Side-chain edits in a nanobody against a bacterial OmpR/PhoB-type domain

The surface covered by the nanobody in the models lay on a bacterial OmpR/PhoB-type domain-containing protein. It consisted mainly of helices and their adjoining loops, with a small contribution from a strand, and it mixed charged, polar and hydrophobic side chains.

Target sequence: MLILTFEDSEEEILNHIISCVNTGARAFQVIENAKTNLSFNGLEIDNINRLVRKQKQEIDLTFTEFEILYLLANNLGRVFSKEQIYDIVWKESYSGDYNIVMSHIRNLREKIEDNPSKPIYIQTVWGVGYRFNKNLSSGL

Starting nanobody (VHH) sequence: QVQLVESGGGLVRTGGSLRLSCAASGSVDERDFFKWYRQAPGLQREWIATIISENSIYYASSVEGRFTGSRENEETVYLYLNNLEPEDTAVYYCEVLVHKSGKRYWGQGTQVTVSS

The predicted pose of the binder on its target:
Amino acid sequence: MLILTFEDSEEEILNHIISCVNTGARAFQVIENAKTNLSFNGLEIDNINRLVRKQKQEIDLTFTEFEILYLLANNLGRVFSKEQIYDIVWKESYSGDYNIVMSHIRNLREKIEDNPSKPIYIQTVWGVGYRFNKNLSSGL
Amino acid sequence: QVQLVESGGGLVRTGGSLRLSCAASGSVDERDFFKWYRQAPGLQREWIATIISENSIYYASSVEGRFTGSRENEETVYLYLNNLEPEDTAVYYCEVLVHKSGKRYWGQGTQVTVSS
């Protein structure tokens, strides 16, 4: 099985490959993961390889920290409650202590923010939840 | 305070398609998440999809590529079931997580039966 992934800017190349394969007598499956890289003020998030770079230096995130970061960054400006974050990231119906989300957010900020006490990437909306700052440049 | 009604289930042959609907009544808004689950006889409920918004939808690996979710508005979501197989036979449930309260609501389900 061959799996190819492409960024949004590579849609033209993807279409050429699909065209070439479709002219053969072979069926294939296109896996929809074309947009995988997000970039914000020197923070780069690669969903396919699960890599995060800050100022071109790789940052080692846990599985959960990466999932939270990507969720927020892929939904710019949308506020997620801790319950919503838990539901998506842990992928289960859980009625326990959603406050573990707060601990993961703190640890994530320690790793990606220049000043975790005054974060610019992952913002708290007091009384509501968390969001990724929509006012950061996203590579255009 | 929120009621969910699933519909669109039925009997279909292998390879067939169905569209399930979930309609919420009560106070829901655009920030509330909808989820689809299914439960086959004797098995635990299986998560299938989470619908955050029109452009942000997550799928279980078991159905990715065959099932497609969509959100029509604040109160209505769909699940398109394509290339159905007998193992897709289950009761399909919709759930909403209300962001303000953190409370979950779900309906009675809609039966999908896939014959060979």
């Amino acid at each position: 099985m061959l799996i190819l992934t492409f960024e949004d800017s590579e849609e033209e190349i993807l279409n050429h490959i699909i065209s070439c394969v479709n002219t053969g007598a072979r069926a294939f499956q296109v896996i929809e993961n074309a947009k995988t890289n997000l970039s914000f003020n020197g923070l780069e998030i690669d969903n396919i390889n699960r890599l995060v770079r800050k100022q071109k230096q790789e940052i080692d995130l846990t599985f959960t920290e990466f999932e939270i970061l990507y969720l927020l960054a892929n939904n710019l400006g949308r506020v997620f409650s801790k319950e919503q974050i838990y539901d998506i990231v842990w992928k289960e119906s859980y009625s326990g202590d959603y406050n573990i989300v707060m601990s993961h957010i703190r640890n994530l900020r320690e790793k990606i923010e220049d000043n975790p006490s005054k974060p610019i990437y992952i913002q708290t909306v007091w009384g509501v939840g968390y969001r990724f700052n929509k006012n950061l440049s996203s590579g255009l | 305070q929120v009621q969910l009604v699933e519909s669109g289930g039925g009997l279909v042959r292998t390879g067939g398609s169905l569209r399930l609907s979930c309609a919420a009544s009560g106070s829901v808004d655009e920030r509330d998440f909808f989820k689809w689950y299914r439960q086959a006889p004797g098995l635990q409920r299986e998560w299938i999809a989470t619908i955050i918004s029109e452009n942000s939808i997550y799928y279980a690996s078991s159905v990715e590529g065959r099932f497609t979710g969509s959100r029509e508005n604040e109160e209505t979501v769909y699940l398109y079931l394509n290339n159905l197989e007998p193992e897709d036979t289950a009761v399909y449930y919709c759930e909403v997580l209300v962001h303000k309260s953190g409370k979950r609501y779900w309906g009675q389900g809609t039966q999908v039966t896939v014959s060979s």

All structures were computed, and calculation, not experiment, decided whether an edit strengthened binding, weakened it or left it unchanged. Each variant was made from the best design so far, called the incumbent, and compared with it. Edits always refer to the nanobody, and residues are numbered sequentially along each chain, not by an antibody scheme.

The first variant, F33Q in CDR1, scored below the starting design. Neither could be placed reliably on the target, so no contact explained the cost of exchanging an aromatic ring for a polar amide. The nanobody kept Phe33.

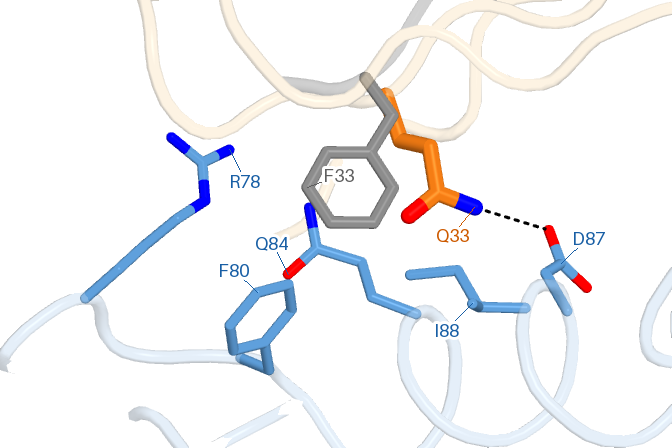
The F33Q edit near target Gln84, Asp87 and Ile88, with the old side chain in gray, the new one in orange and target residues in blue. In every panel, a dashed line is a polar contact in that particular model; the text goes by what most predictions agree on, which may be fewer bonds.

I52F, in CDR2, scored level with the starting design and was not retained. The binding geometry remained uncertain with the larger, aromatic side chain, leaving no contacts to interpret.

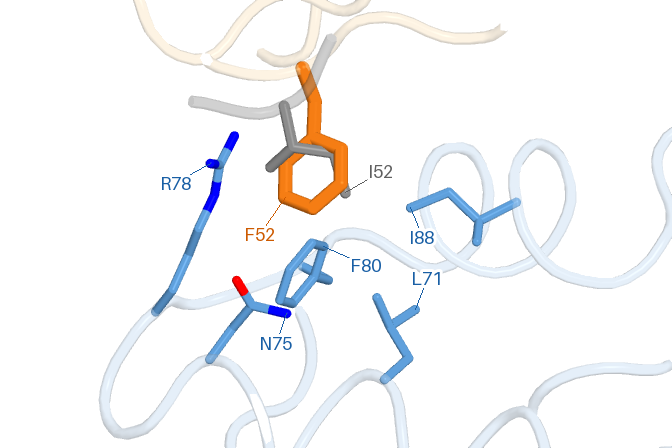
The I52F edit with target Leu71, Asn75, Arg78, Phe80 and Ile88.

With R104K in CDR3, the variant scored above the starting design and became the incumbent. The nanobody now took up a well-defined position, in which its Lys104 formed a salt bridge with target Asp87. Arginine is also positively charged, so the benefit may have come from the fit of the smaller lysine end group, although there was no dependable arginine structure for comparison.

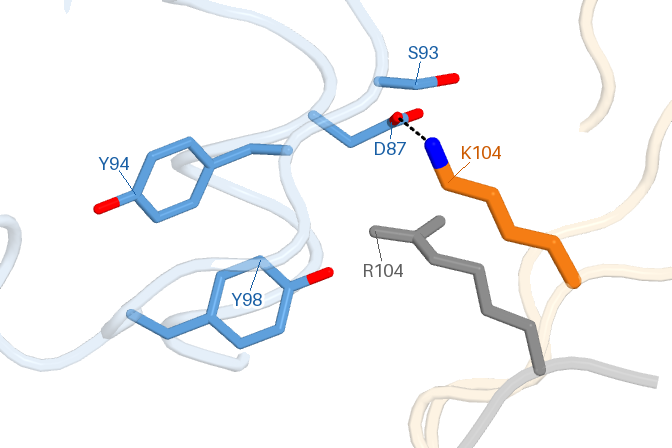
The R104K edit with target Asp87, Ser93, Tyr94 and Tyr98.

The CDR3 edit G102R scored about the same as the incumbent. Gly102 had only grazed target Glu83, whereas the arginine lay against that residue and formed a salt bridge with it. Meanwhile, nanobody His99 lost its packing against target Gln84. The gain and the loss may have cancelled, and the variant was set aside.

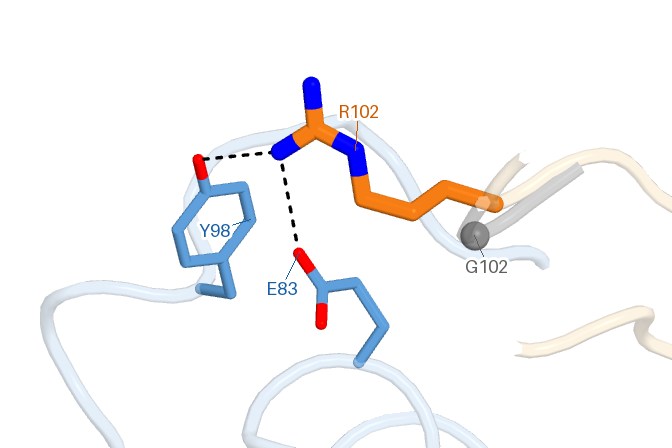
The G102R edit with target Glu83 and Tyr98.

H99L, in the same loop, scored below the incumbent. His99 had rested against target Gln84, and with leucine the nanobody no longer had a reliable placement. Leucine evidently did not stand in for histidine in this version of CDR3, but the contacts did not show why.

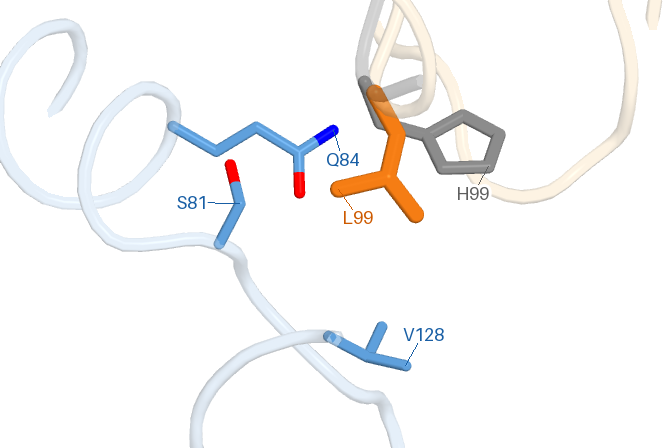
The H99L edit with target Ser81, Gln84 and Val128.

The variant carrying S56T in CDR2 scored below the incumbent. The nanobody's Ser56 had been hydrogen-bonded to target Asn75, and the edit left the arrangement of the complex uncertain. Threonine keeps the hydroxyl but adds a methyl group, which may have crowded the site or turned the hydroxyl away from its partner.

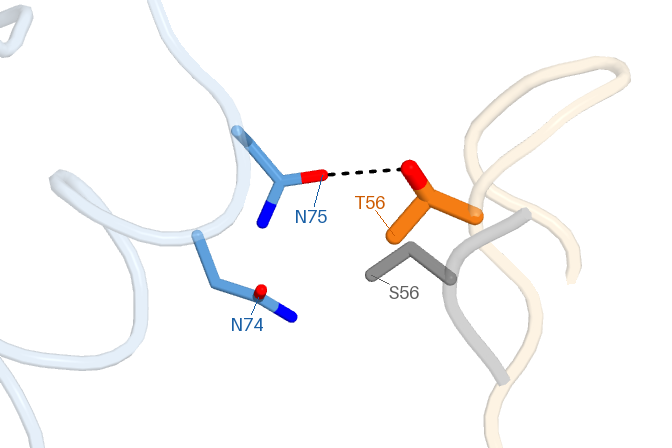
The S56T edit with target Asn74 and Asn75.

At the same position, S56K scored far below the incumbent. This variant also lacked a well-defined binding mode. A long, charged lysine would be unlikely to reproduce the short reach of serine to target Asn75, and the two substitutions together suggested that the position suited a small polar side chain. Ser56 stayed in the nanobody.

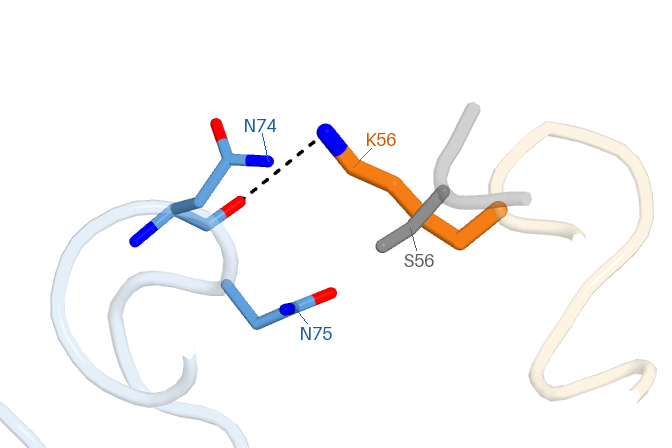
The S56K edit with target Asn74 and Asn75.

A variant combining F33S, K35R and Y58T scored far below the incumbent. Before the edits, nanobody Phe33 had packed against target Gln84, Asp87 and Ile88. Nanobody Lys35 had lain along target Asp87, pairing with its charge and hydrogen-bonding to its backbone, while nanobody Tyr58 had only brushed target Tyr70, Leu71, Asn74 and Asn75. The variant could not be positioned with confidence. Disruption around target Asp87 was a plausible cause, but the loss could not be assigned to any single edit.

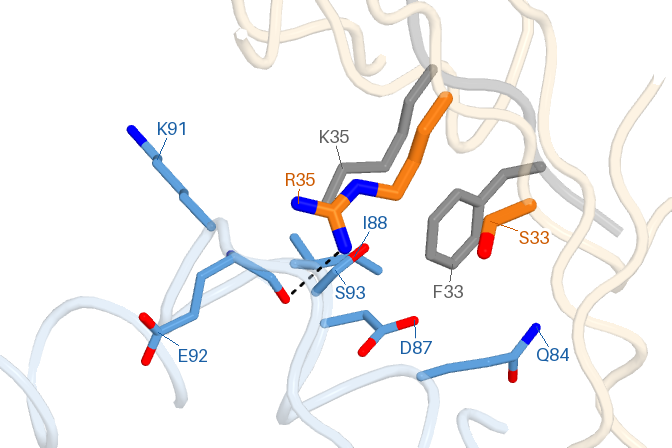
The K35R and F33S edits with target Gln84, Asp87, Ile88 and Lys91.

The CDR3 edits L97M, H99L and G102R, made together, scored far above the incumbent, and all were carried forward. Leu97 had packed against target Gln84 and Asp87; methionine kept those contacts, extended to target Glu83 and added a backbone hydrogen bond to Gln84. Where His99 had lain against Gln84 alone, Leu99 also met target Ser81 and Val128. Arg102 replaced the glancing contact of glycine with packing and a salt bridge to Glu83, and it hydrogen-bonded to the target backbone at Gly127 and Val128. In CDR2, Ile52 gained contact with target Asn75.

The outcome could not have been read from the single edits, since H99L alone had scored below the incumbent and G102R alone level with it. One interpretation was that the flexible, unbranched methionine let the loop settle so that the leucine and arginine could both reach target Val128. L97M was never tested alone, however, so the gain belonged to the combination.

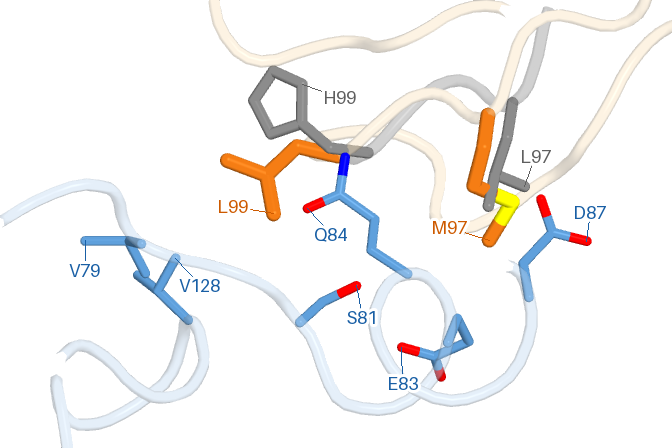
The L97M and H99L edits with target Ser81, Glu83, Gln84, Asp87 and Val128.

F33V scored above this new incumbent and replaced it. The phenylalanine had spanned target Gln84, Asp87 and Ile88, whereas valine packed against Ile88 only. The neighbouring CDR2 contacts also changed, with nanobody Thr50 taking over from Ile52 against Ile88. A compact hydrophobic side chain may have covered this nonpolar spot while letting the surrounding residues seat better, even though it touched less of the target itself.

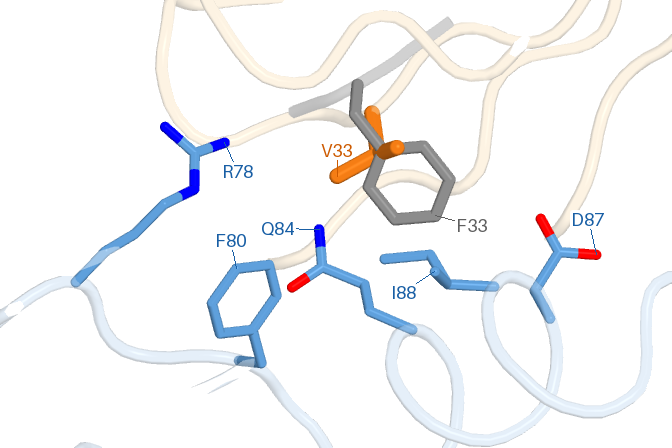
The F33V edit with target Phe80, Gln84, Asp87 and Ile88.

The CDR2 edit Y58R scored far below the incumbent. By this stage the nanobody's Tyr58 was hydrogen-bonded to target Asn74 and Asn75, and arginine exchanged those bonds for a salt bridge with target Glu67. Nanobody Thr50 came away from target Ile88. Nanobody Ile52 stopped packing against target Asn75 and Arg78, instead contacting Ile88 and making a backbone hydrogen bond to Arg78. The new charge pair appeared to come at the price of a less favorable seating of CDR2.

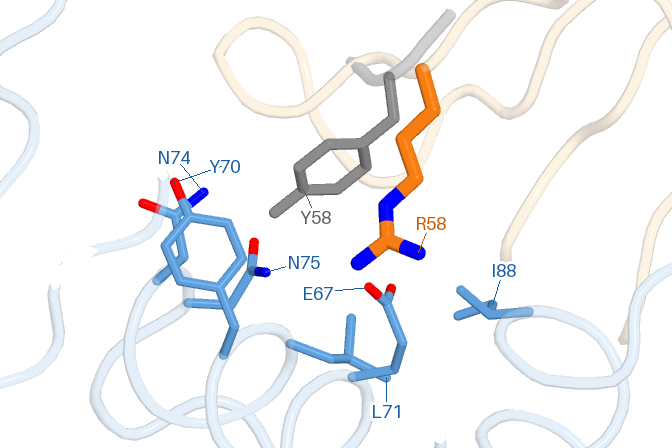
The Y58R edit with target Glu67, Tyr70, Asn74 and Asn75.

Together, Y58T, E95R and K104G scored on a par with the incumbent, which was retained. Thr58 and Gly104 made no persistent contact with the target. The nanobody thus lost the tyrosine's hydrogen bonds to target Asn74 and Asn75, along with the lysine's salt bridge to target Asp87 and its hydrogen bonds to the target backbone at Glu92 and Ser93. In return, Arg95 formed a salt bridge with Asp87, where Glu95 had presented a like charge, and nanobody Tyr37 packed against target Lys91 and hydrogen-bonded to its backbone. Arg95 may have taken over the lysine's role as a positive partner for Asp87, although the individual effects could not be separated.

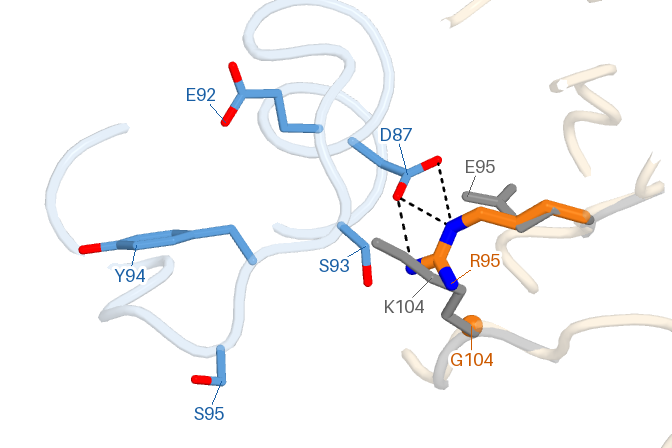
The K104G and E95R edits with target Asp87, Glu92 and Ser93.

V33L gave a variant that scored far below the incumbent. Leucine reached target Gln84 in addition to Ile88, but CDR2 paid for it: Thr50 lost its packing against target Ile88, Ile52 its packing against target Asn75, and Tyr58 its hydrogen bond to target Asn74. The longer side chain may have propped that loop away from the surface.

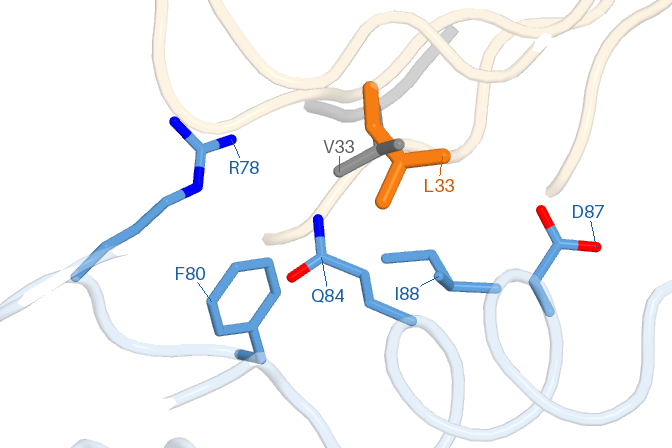
The V33L edit with target Phe80, Gln84, Asp87 and Ile88.

The E95I variant scored below the incumbent. Isoleucine removed the negative charge close to target Asp87 but made no lasting target contact of its own. Nanobody Tyr37 gained a hydrogen bond to the backbone of target Lys91, while nanobody Lys104 packed against Asp87 and lost its hydrogen bonds to the target backbone at Glu92 and Ser93. Glu95 may have helped to orient that lysine, and isoleucine, unlike arginine, could offer no salt bridge in compensation.

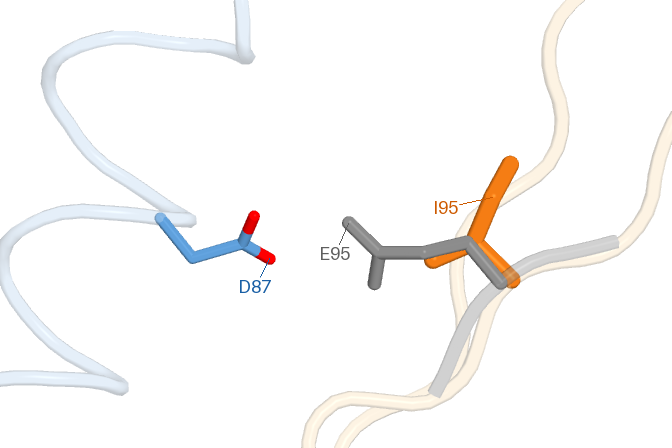
The E95I edit with target Asp87.

A variant with R31V, D32Y and V33I in CDR1 scored far below the incumbent. In the incumbent, Arg31 had made backbone hydrogen bonds to target Arg78 and Gln84, Asp32 had lightly touched the same residues, and Val33 had rested on target Ile88. No dependable complex was obtained after the edits. A change in loop shape could have broken the backbone bonds, but the responsible edit could not be identified.

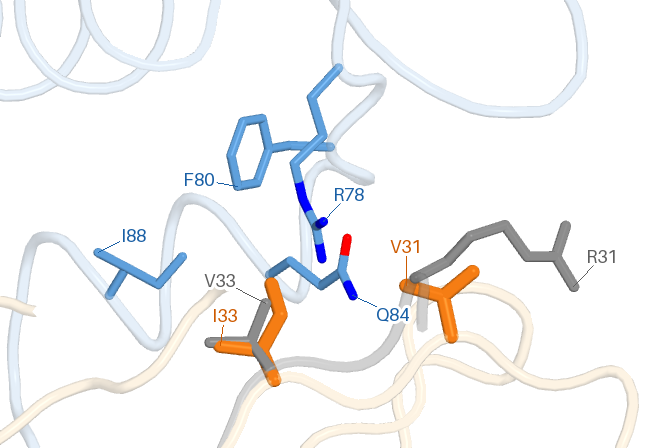
The V33I and R31V edits, laid onto the incumbent's pose, with target Arg78, Phe80, Gln84 and Ile88.

The single edit D32Q scored far below the incumbent. In place of the marginal contacts of aspartate, Gln32 made a backbone hydrogen bond to target Arg78. Nanobody Ile52 did likewise, and its packing moved from target Asn75 to Ile88. Nanobody Tyr58 lost its hydrogen bond to target Asn74, and nanobody Met97 lost its backbone hydrogen bond to target Gln84. The spread of these changes suggested that Asp32 helped to set the position of the loops despite having little direct contact.

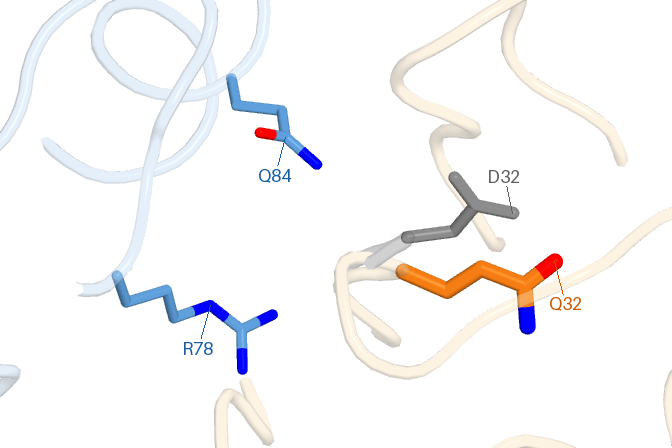
The D32Q edit with target Arg78 and Gln84.

With V33Y, the design scored far below the incumbent. Where valine had met only target Ile88, tyrosine packed against Gln84, Asp87 and Ile88 and hydrogen-bonded to Asp87 and the Gln84 backbone. However, nanobody Thr50 and Ile52 lost their packing against target Ile88 and Asn75, respectively, and nanobody Met97 lost its backbone hydrogen bond to Gln84. As with leucine, a larger residue here seemed to gain local contacts at its neighbours' expense.

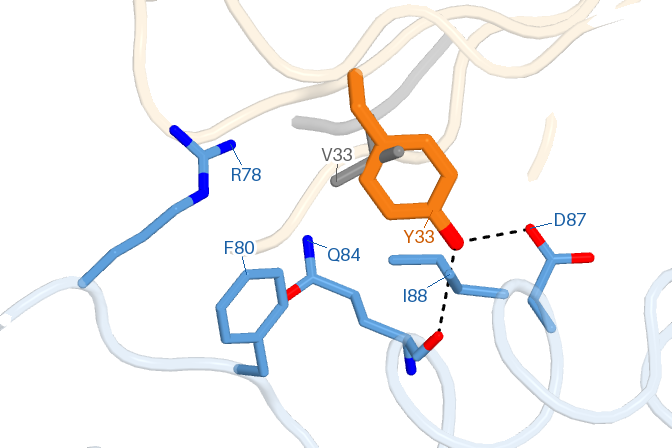
The V33Y edit with target Phe80, Gln84, Asp87 and Ile88.

The best design overall was therefore the incumbent established by F33V, which also carried L97M, H99L, G102R and R104K. It scored far above the starting design, and its interface was predicted with confidence.

Final nanobody sequence: QVQLVESGGGLVRTGGSLRLSCAASGSVDERDVFKWYRQAPGLQREWIATIISENSIYYASSVEGRFTGSRENEETVYLYLNNLEPEDTAVYYCEVMVLKSRKKYWGQGTQVTVSS

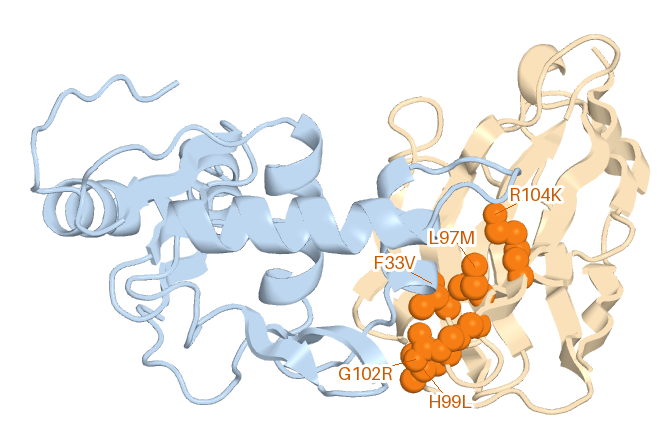
The whole final complex, with the target in pale blue, the nanobody in pale orange and the side chains that differ from the start as orange spheres.

Taken together, the predictions favored a binder that met the target's acidic helix residues with positive charges: Lys35 and Lys104 for target Asp87, and Arg102 for target Glu83. Alongside these, the nonpolar Met97 and Leu99 of CDR3 covered target Gln84 and reached Val128. The evidence supported Met97, Leu99 and Arg102 only as a set. Against target Ile88, the preferred residue at nanobody position 33 was the compact, hydrophobic valine. In CDR2, the predictions favored a small hydrogen-bonding serine at 56 and a tyrosine at 58, facing target Asn75 and Asn74, with Ile52 lying against target Asn75, Arg78 and Phe80. Nanobody Tyr58 and Lys104 could be given up without a net loss in a variant that also carried Arg95. Backbone hydrogen bonds from CDR1 to target Arg78 and Gln84 completed the modelled interface, together with framework Trp47 and Trp106, never edited, against target Lys91 and Ser93.

The predictions disfavored leucine, tyrosine or glutamine at nanobody position 33, threonine or lysine at 56, arginine at 58, glutamine at 32 and isoleucine at 95. Several of these edits added a contact or removed an apparent repulsion and still scored below the incumbent. On this surface, a local gain was generally not favored when it unseated CDR2 from target Asn75 or cost hydrogen bonds elsewhere in the interface.